# Substitutions in an antibody Fv against a Clostridium helix-turn-helix protein

The target is a helix-turn-helix domain-containing protein from Clostridium.

Target sequence: MDEGQVLKTTIHLRQYRELAGLSVYKLSNLTGISRQSIMKIEKGSQPTANMIMKLCIALNVTPNELLGWEEKLNGERRITGGNDN

Starting Fv, numbered sequentially along each chain: VH: QVHLVQSGSELKKPGASVKVSCKASGYISEFNAFKWVRQAPGQGLEWMGWIVRAFGMKAYAQGFTGRFVFSLDTSVDTAFLEISSLKTEDTGIYYCATDDWSDSSSLFGNFWNLDVWGRGTLVTVSS VL: QSVLTQPPSASGTPGQSVNISCSGSSSKDGRRYVYWYQQLPGTAPKLLIYRDNKRPSGVPDRFSGSKSDTSASLAISGLRSEDEADYYCATPGPGIVGMLFGGGTKLTVL

A model of the two together, with the target as the first chain:
């Protein structure tokens, strides 16, 4: 398994976008990131650092939350696992 | 420590325009968002939207996408709210707010906090 | 459109505890962070609680926040007369990039 596979599995973009009630189209308009790029990131493509920052601003989350990094460091529950629906 | 200084009270007639300023002093970064909150007389807080220097991003809440314009003058760390075609129902106190990063170990975790508030600018619209 | 519901008023006597509820996030939105603001008469609001249960520096620990699947609560223990204020919950609103405020609760300390 390469490093890109692990990163792809830990990016929570779709989960946070749906929690924010945003379509891919609305998130694209807000961030200036193309719809195609957002869809690819949700399927596991690695975003650039600037894309991560724009997404975090638009979604009201930290980069650590978006990447699942803080969950690993602090033992907090993953956002997607905290609600059984 | 960040402090926000808002412009003074405004008395306007319907149909006029007003421009409220919100000057930040102290340390402020390109990631500090200036948030605008309205409070009509005797009413609760109403989110209007935000503007941030980073990436030129801004957003307006529903109901504020027409006559309300946010802008920044980054040379003097000042945010502006302009309201055109004023109506009597625009009467209220207009607050600006931003995050205060001195109180957090996580830079982006505070982006949506309203840690620091201006005193508010009363805009009265009457004939 | 989303609505956060708070009781319009609450009351207590000095030294007691009081809880102020905040409900109205959808069941799917129960994970959205909740914020609490205090507005003393004639002043700007002040952040009391962020991200469900965290206190900014300078907010005493007698203010606490909690959240369940369907609602959030602000608890004030050791109630003092200076706690008489309006209290607002807020959460990121669906389909917006910002906060949805509750209608506010006027706390009276008798």
């Amino acid at each position: 398994m390469d490093e890109g596979q692990v990163l792809k599995t830990t990016i929570h973009l779709r989960q946070y976008r749906e929690l924010a009630g945003l379509s891919v189209y609305k998130l694209s308009n807000l961030t200036g990131i193309s719809r195609q790029s957002i869809m690819k990131i949700e399927k596991g493509s690695q975003p650039t650092a600037n894309m991560i920052m724009k997404l975090c601003i638009a979604l009201n989350v930290t980069p650590n939350e978006l990447l699942g990094w803080e969950e690993k460091l602090n033992g907090e529950r993953r956002i997607t696992g905290g609600n059984d629906n | 420590q960040v402090h926000l200084v808002q412009s003074g009270s405004e008395l306007k007639k319907p149909g006029a325009s007003v421009k409220v300023s919100c000057k930040a002093s102290g340390y402020i970064s390109e990631f500090n968002a200036f948030k605008w909150v309205r409070q009509a007389p005797g009413q609760g807080l109403e989110w209007m939207g935000w503007i941030v220097r980073a990436f030129g991003m801004k957003a307006y809440a529903q109901g504020f996408t027409g006559r309300f314009v946010f802008s920044l003058d980054t040379s003097v760390d000042t945010a502006f709210l302009e309201i055109s075609s004023l109506k009597t129902e625009d009467t209220g106190i207009y607050y600006c707010a931003t995050d205060d990063w001195s109180d957090s170990s996580s830079l982006f975790g505070n982006f949506w906090n309203l840690d620091v508030w201006g005193r508010g600018t009363l805009v009265t619209v009457s004939s | 459109q989303s609505v956060l519901t708070q009781p319009p008023s609450a009351s207590g006597t000095p030294g007691q505890s009081v809880n102020i509820s905040c409900s109205g996030s959808s069941s799917k939105d129960g994970r959205r962070y909740v914020y609490w603001y205090q507005q003393l008469p004639g002043t700007a609001p002040k952040l009391l609680i962020y991200r469900d249960n965290k206190r900014p520096s300078g907010v005493p620990d007698r203010f606490s926040g909690s959240k369940s699947d369907t609602s959030a609560s602000l608890a004030i223990s050791g109630l003092r007369s200076e706690d008489e204020a309006d209290y607002y919950c807020a959460t990121p609103g669906p389909g917006i990039v910002g906060m949805l405020f509750g209608g506010g609760t006027k706390l009276t300390v008798l």

All structures and binding outcomes here are computed predictions, and none has been measured.

## The target helices and the loops around them

The starting Fv is the first template, the best design so far against which a variant is judged. With leucine in place of light-chain Pro92 and methionine in place of light-chain Ile96, interaction with the target is predicted to be disfavoured. In the template these CDR-L3 residues graze target Asn60 and Ala20, respectively. The variant cannot be placed reliably on the target, so contacts cannot show which substitution is responsible.

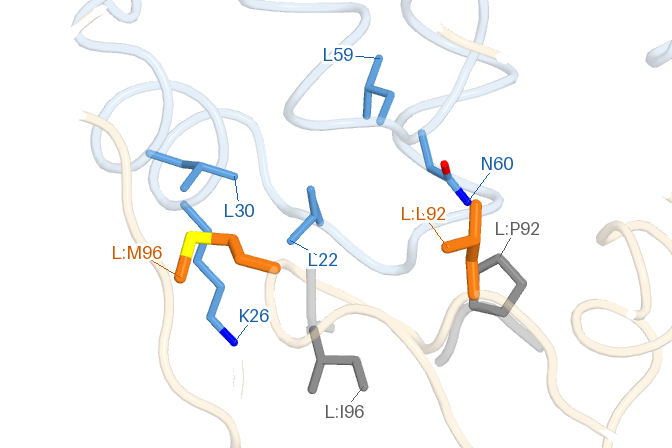
Light-chain Leu92 and Met96 are overlaid on the template pose near target Leu22, Lys26, Leu30, Leu59 and Asn60, with old side chains gray, new ones orange and target residues blue. The close-ups each come from a single predicted structure, whose polar contacts are dashed; some don't hold up in repeat predictions, and the text doesn't count them.

The modelled complex suggests that leucine in place of heavy-chain Phe31, in CDR-H1, leaves binding about the same. The aromatic ring rests against target Met53, whereas leucine only brushes target Ile57, and heavy-chain Phe111 loses its own contact with that isoleucine. The ring appears dispensable, but the template is kept.

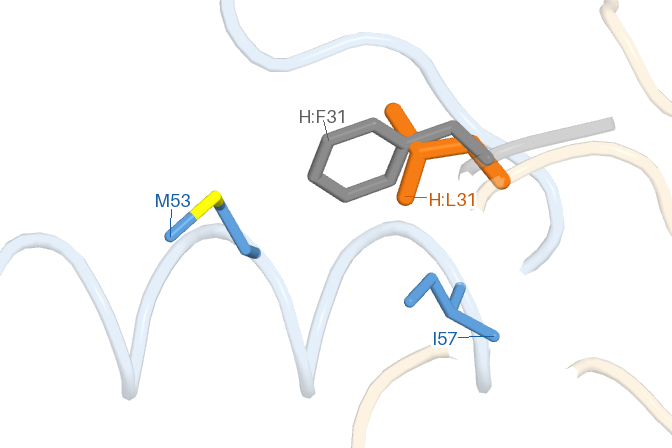
Leucine in place of heavy-chain Phe31 is shown with target Met53 and Ile57.

The next variant has aspartate in place of heavy-chain Ser106, asparagine in place of light-chain Asp52 and isoleucine in place of light-chain Val97. In simulations it is predicted to bind less favourably than the template. The original serine (CDR-H3) lightly touches target Thr62, the aspartate (CDR-L2) has no lasting contact, and the valine (CDR-L3) lies against target Leu30. No dependable pose emerges to explain the loss.

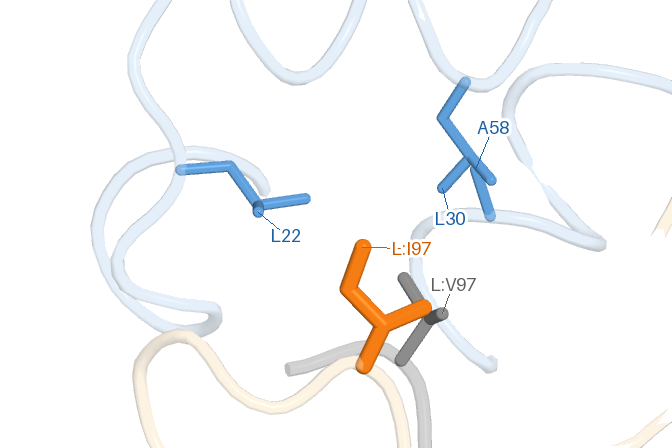
Isoleucine in place of light-chain Val97 is overlaid on the template pose beside target Leu22, Leu30 and Ala58.

With isoleucine in place of heavy-chain Phe55 and valine in place of light-chain Ile96, interaction is predicted to be strongly disfavoured. The phenylalanine, in CDR-H2, covers a helical face formed by target Asn50, Met53, Lys54 and Ile57, while light-chain Ile96 only skims target Ala20. A smaller, branched side chain may fail to cover that face, although the paired change and an uncertain pose leave this unproven.

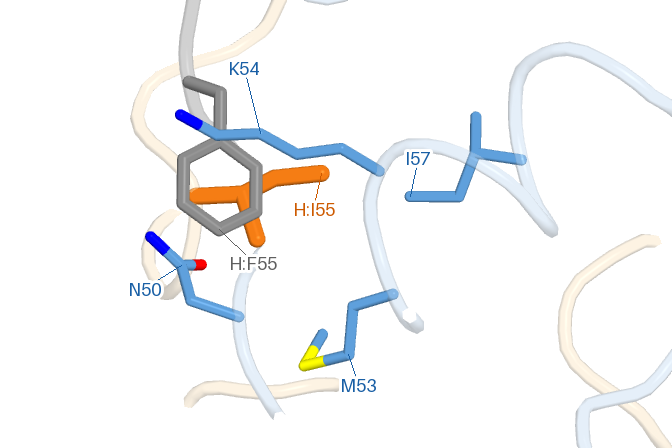
Isoleucine in place of heavy-chain Phe55 is shown with target Asn50, Met53, Lys54 and Ile57.

Modelling suggests that isoleucine in place of heavy-chain Phe108, in CDR-H3, hardly changes binding. Phenylalanine meets target Met53, Thr62 and Pro63, of which isoleucine retains only the proline. The Fv shifts and heavy-chain Trp50 gains contact with target Leu30, which may compensate. The template stays.

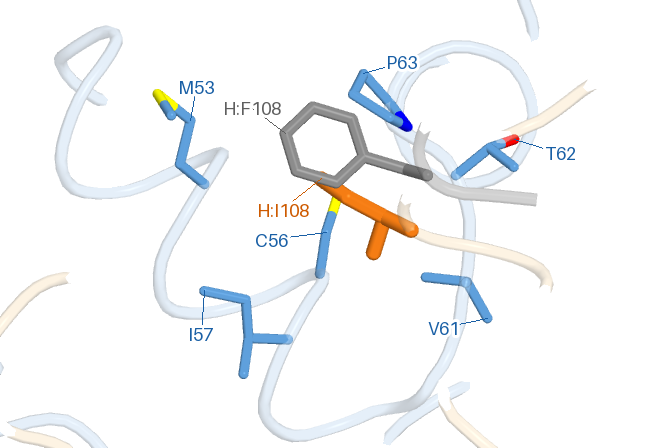
Isoleucine in place of heavy-chain Phe108 is shown with target Met53, Cys56, Ile57, Val61, Thr62 and Pro63.

Another variant combines isoleucine in place of heavy-chain Phe55, leucine in place of heavy-chain Ala59 and tyrosine in place of light-chain Ile96. Its computed binding is far less favourable than the template's. Besides removing the ring from the target helix, it enlarges residues that only graze target Leu30 and Ala20, and no reliable pose results. Both variants lacking heavy-chain Phe55 fare badly, but both also alter light-chain Ile96, so the ring's importance remains an inference.

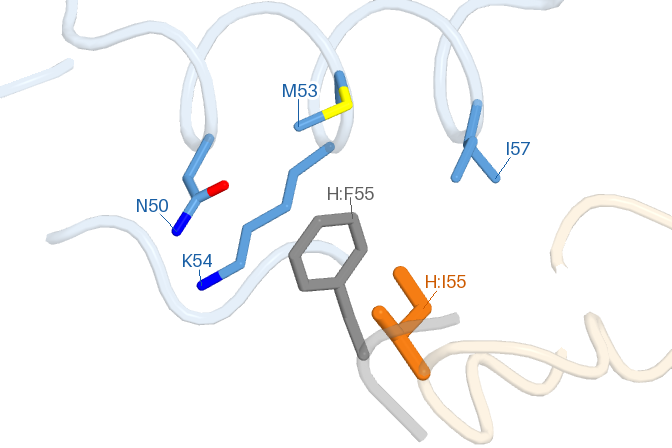
Isoleucine in place of heavy-chain Phe55 is overlaid on the template pose with target Asn50, Met53, Lys54 and Ile57.

## The light-chain edge, near target Leu19 to Leu22

With leucines in place of light-chain Arg32 and Val97, interaction is predicted to be essentially unaffected. The arginine, in CDR-L1, hydrogen-bonds to the backbone of target Leu19, which a leucine side chain cannot do. As the Fv repositions, light-chain Leu32 makes no lasting contact and position 97 trades target Leu30 for Leu22, another hydrophobic partner. Neither substitution is kept.

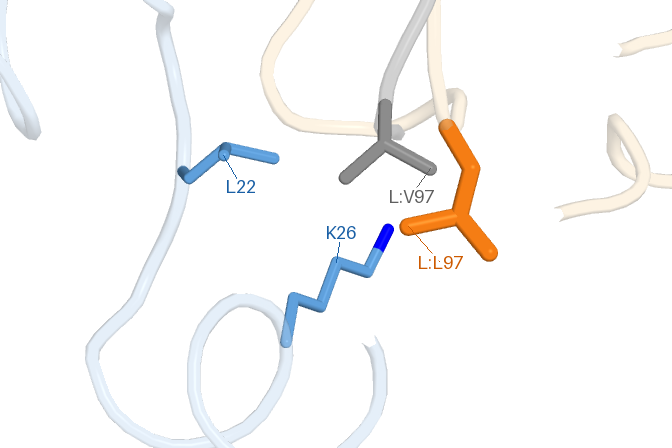
Leucine in place of light-chain Val97 is shown with target Leu22 and Lys26, with the template overlaid on the new pose.

Leucine in place of heavy-chain Phe108 is next combined with serines in place of light-chain Arg31 and Arg32. The variant is predicted to bind far less favourably and has no trustworthy pose. In the template both arginines engage target Leu19, and the phenylalanine meets target Met53, Thr62 and Pro63. Shortening side chains in both regions together may remove too much support.

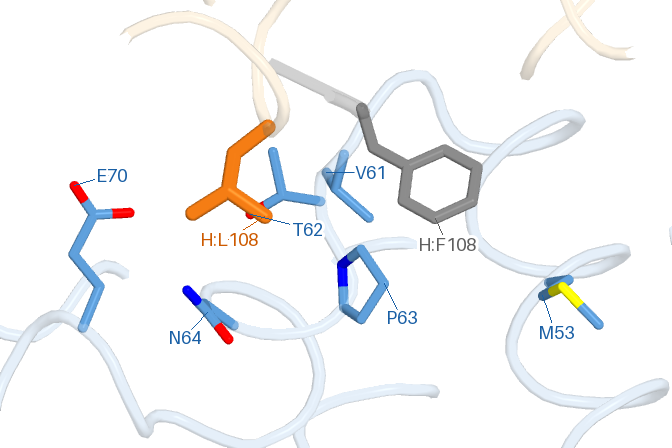
Leucine in place of heavy-chain Phe108 is overlaid on the template pose with target Met53, Val61, Thr62, Pro63, Asn64 and Glu70.

With isoleucine in place of light-chain Pro94, interaction is predicted to be favoured. This CDR-L3 proline brushes target Ala20 at the end of a helix, and isoleucine also reaches the adjoining Gly21. The contacts remain light, so added nonpolar surface and a freer backbone are only possible explanations. This variant becomes the template.

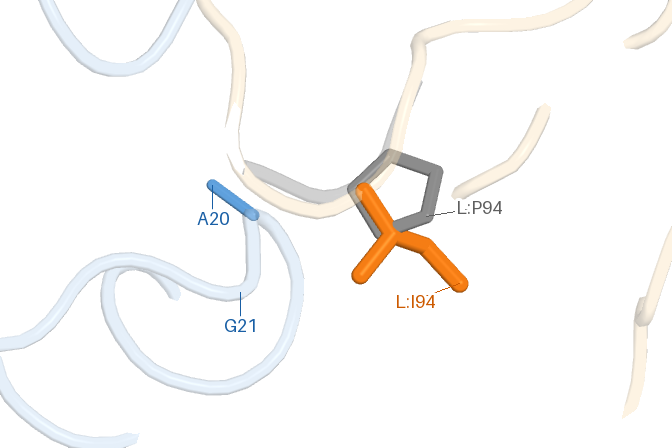
Isoleucine in place of light-chain Pro94 is shown with target Ala20 and Gly21.

The modelled complex suggests that leucine in place of light-chain Ile96 loosens binding relative to the new template. Isoleucine skims target Ala20 and Leu22, whereas leucine reaches only the latter. Because these side chains are isomers, the difference probably reflects where they branch. Isoleucine stays.

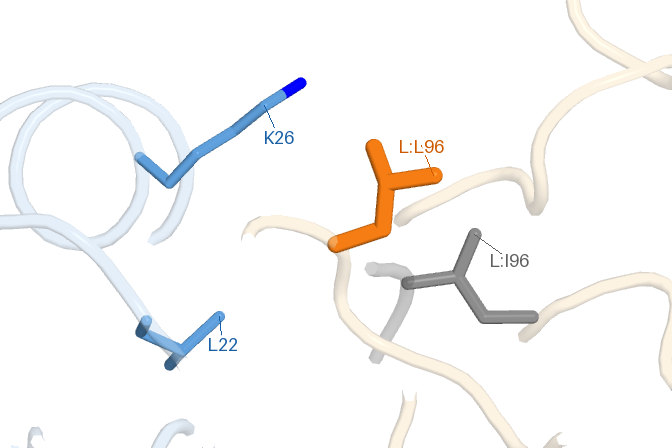
Leucine in place of light-chain Ile96 is shown with target Leu22 and Lys26.

## CDR-H3 and the target's C-terminal region

In simulations, a variant with phenylalanine in place of heavy-chain Leu107 and asparagine in place of light-chain Asp52 is predicted to bind more favourably than the template. Heavy-chain position 107 has no persistent target contact before or after, though heavy-chain Phe111, in the same loop, now meets target Cys56. The neutral asparagine grazes Gly81, Gly82 and Asn83 in the target's tail, which aspartate does not. Neither substitution can be credited alone, and both enter the template.

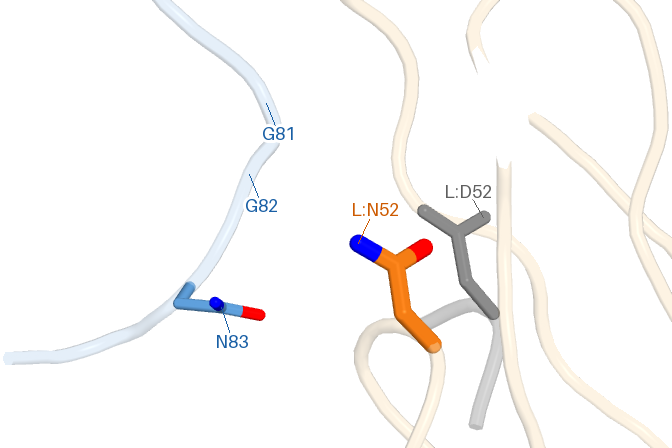
Asparagine in place of light-chain Asp52 is shown with target Gly81, Gly82 and Asn83.

With glutamine in place of heavy-chain Arg53, tyrosine in place of heavy-chain Asn110 and serine in place of light-chain Arg32, interaction is predicted to be favoured. The asparagine scarcely reaches target Asn60, but tyrosine lies along the target's Asn60, Val61 and Thr62 loop and both contacts and hydrogen-bonds to target Glu65. A broad ring with a polar tip suits such a mixed surface. Heavy-chain position 53 stays out of steady contact, and serine gives up the bond to target Leu19. Tyrosine is therefore the likeliest contributor, although it is not tested alone. All three substitutions are carried forward.

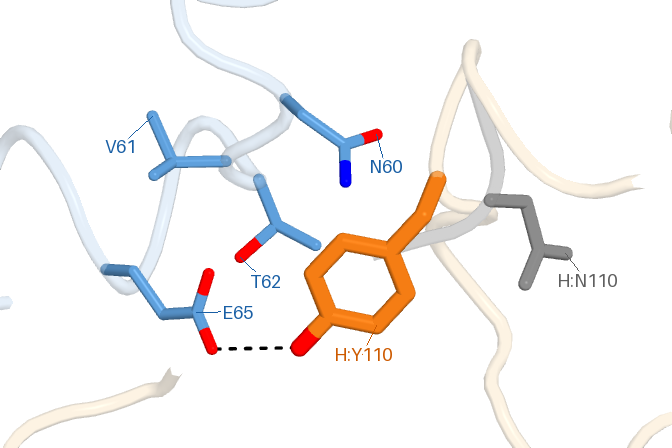
Tyrosine in place of heavy-chain Asn110 is shown with target Asn60, Val61, Thr62 and Glu65.

## CDR-L3 and the target loop at Asn60

The next variant has methionine in place of heavy-chain Leu114, threonine in place of light-chain Pro92 and glutamate in place of light-chain Gly93. Modelling suggests much looser binding. Heavy-chain position 114, in CDR-H3, has no steady contact in either form, and the light-chain positions lose their faint contacts with target Asn60 and Ala20. Heavy-chain Phe108 gains target Cys56, but heavy-chain Met57 leaves target Ala58 and heavy-chain Tyr110 leaves target Asn60 and Val61, suggesting a disturbance that spreads across the interface.

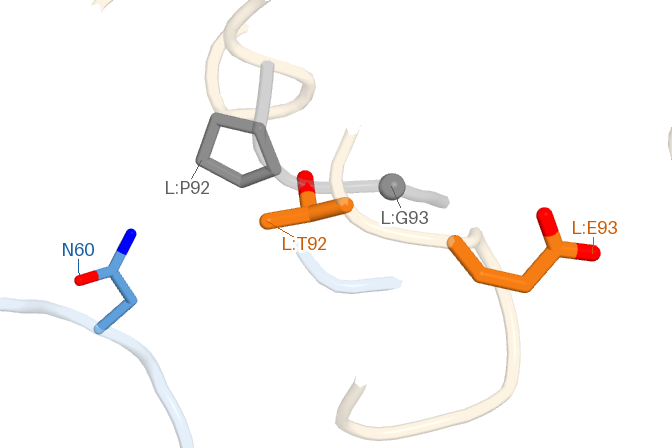
Threonine and glutamate in place of light-chain Pro92 and Gly93 are shown with target Asn60.

With arginine in place of heavy-chain Asp100 and threonine in place of light-chain Pro92, interaction is predicted to be strongly disfavoured. The charge reversal, in CDR-H3, involves no steady target contact. In a shifted pose, the threonine and the backbone of light-chain Gly93 hydrogen-bond to target Asn60, while heavy-chain Phe107 and Phe108 gain target Ile57 and Cys56, respectively. These gains apparently fail to offset heavy-chain Tyr110 lifting off target Asn60, Val61 and Thr62.

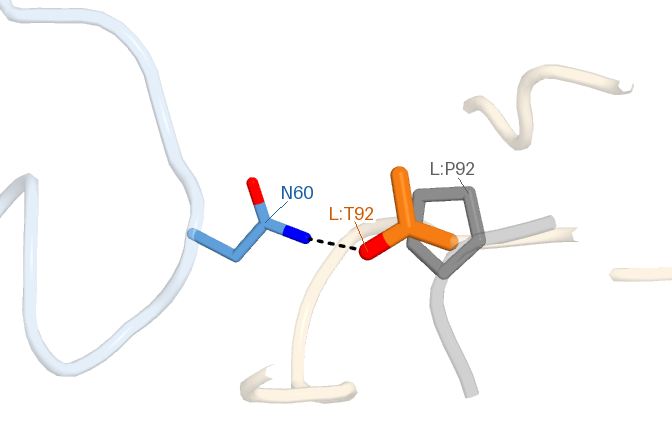
Threonine in place of light-chain Pro92 is shown with target Asn60, with the template overlaid on the new pose.

In simulations, the variant with only threonine in place of light-chain Pro92 is predicted to bind far less favourably than the template. Both residues merely brush target Asn60, yet the Fv moves and heavy-chain Tyr110 again loses its hold on the target loop. This substitution alone could thus account for the preceding two losses. Proline's constrained backbone may shape CDR-L3 so that the neighbouring CDR-H3 sits well on the target.

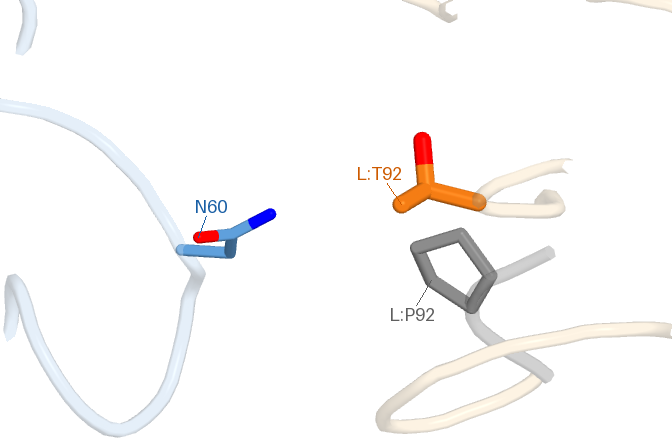
Threonine in place of light-chain Pro92 is shown beside target Asn60.

The modelled complex suggests that leucine in place of heavy-chain Val52, together with proline in place of light-chain Ile96, greatly loosens binding. The CDR-H2 position grazes target Ile57 either way. Proline settles against target Leu22, Leu30 and Ala58, more closely than isoleucine meets target Ala20 and Leu22. As the pose changes, heavy-chain Phe107 gains target Ile57, and heavy-chain Phe108 gains target Met53 and Cys56. However, heavy-chain Phe31 loses target Met53, and heavy-chain Tyr110 loses target Asn60 and Val61. New contacts again seem a poor exchange for the existing fit, and the template stands.

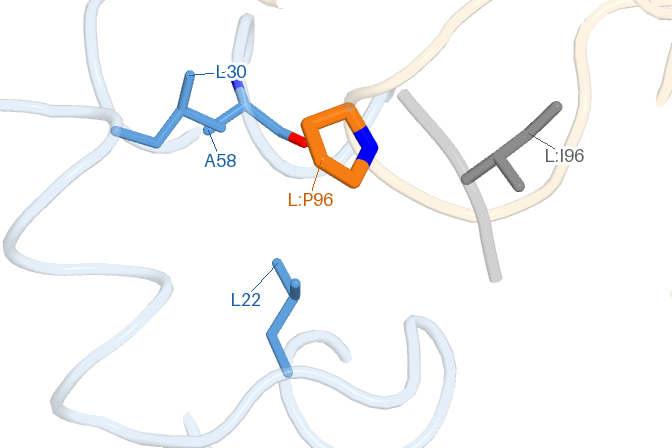
Proline in place of light-chain Ile96 is shown with target Leu22, Leu30 and Ala58, with the template overlaid on the new pose.

## The whole interface

The best design carries heavy-chain Gln53, Phe107 and Tyr110 with light-chain Ser32, Asn52 and Ile94, and is predicted to bind far better than the starting Fv.

Final sequence: VH: QVHLVQSGSELKKPGASVKVSCKASGYISEFNAFKWVRQAPGQGLEWMGWIVQAFGMKAYAQGFTGRFVFSLDTSVDTAFLEISSLKTEDTGIYYCATDDWSDSSSFFGYFWNLDVWGRGTLVTVSS VL: QSVLTQPPSASGTPGQSVNISCSGSSSKDGRSYVYWYQQLPGTAPKLLIYRNNKRPSGVPDRFSGSKSDTSASLAISGLRSEDEADYYCATPGIGIVGMLFGGGTKLTVL

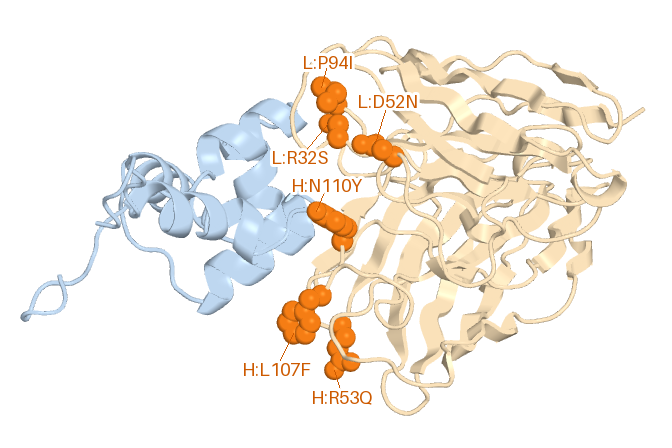
The final complex is shown with the target pale blue, the Fv pale orange and side chains that differ from the start as orange spheres.

The predictions favour large hydrophobic side chains over the target helices around Leu30, Met53 and Ile57, supplied by heavy-chain Phe31, Trp50, Phe55, Met57 and Phe111. At the target's Asn60 loop they favour aromatic residues that also form hydrogen bonds: heavy-chain Tyr110 bonds to target Glu65, and heavy-chain Trp112 to target Asn60 and the Ile57 backbone.

Light-chain Lys28 and Arg31 lay long side chains against target Leu19 and Tyr16, the light-chain Gly95 backbone bonds to that of target Ala20, and light-chain Val97 covers target Leu22 and Leu30. Isoleucine is the preferred residue among those tried at light-chain positions 94 and 96.

Leucine at heavy-chain position 31 and isoleucine at 108 are each tolerated in the starting Fv, without benefit. The predictions argue against replacing light-chain Pro92 and, less certainly, against shrinking heavy-chain Phe55 or trimming both CDR-L1 arginines along with heavy-chain Phe108. They also disfavour substitutions that add contacts elsewhere while pulling heavy-chain Tyr110 off the target loop.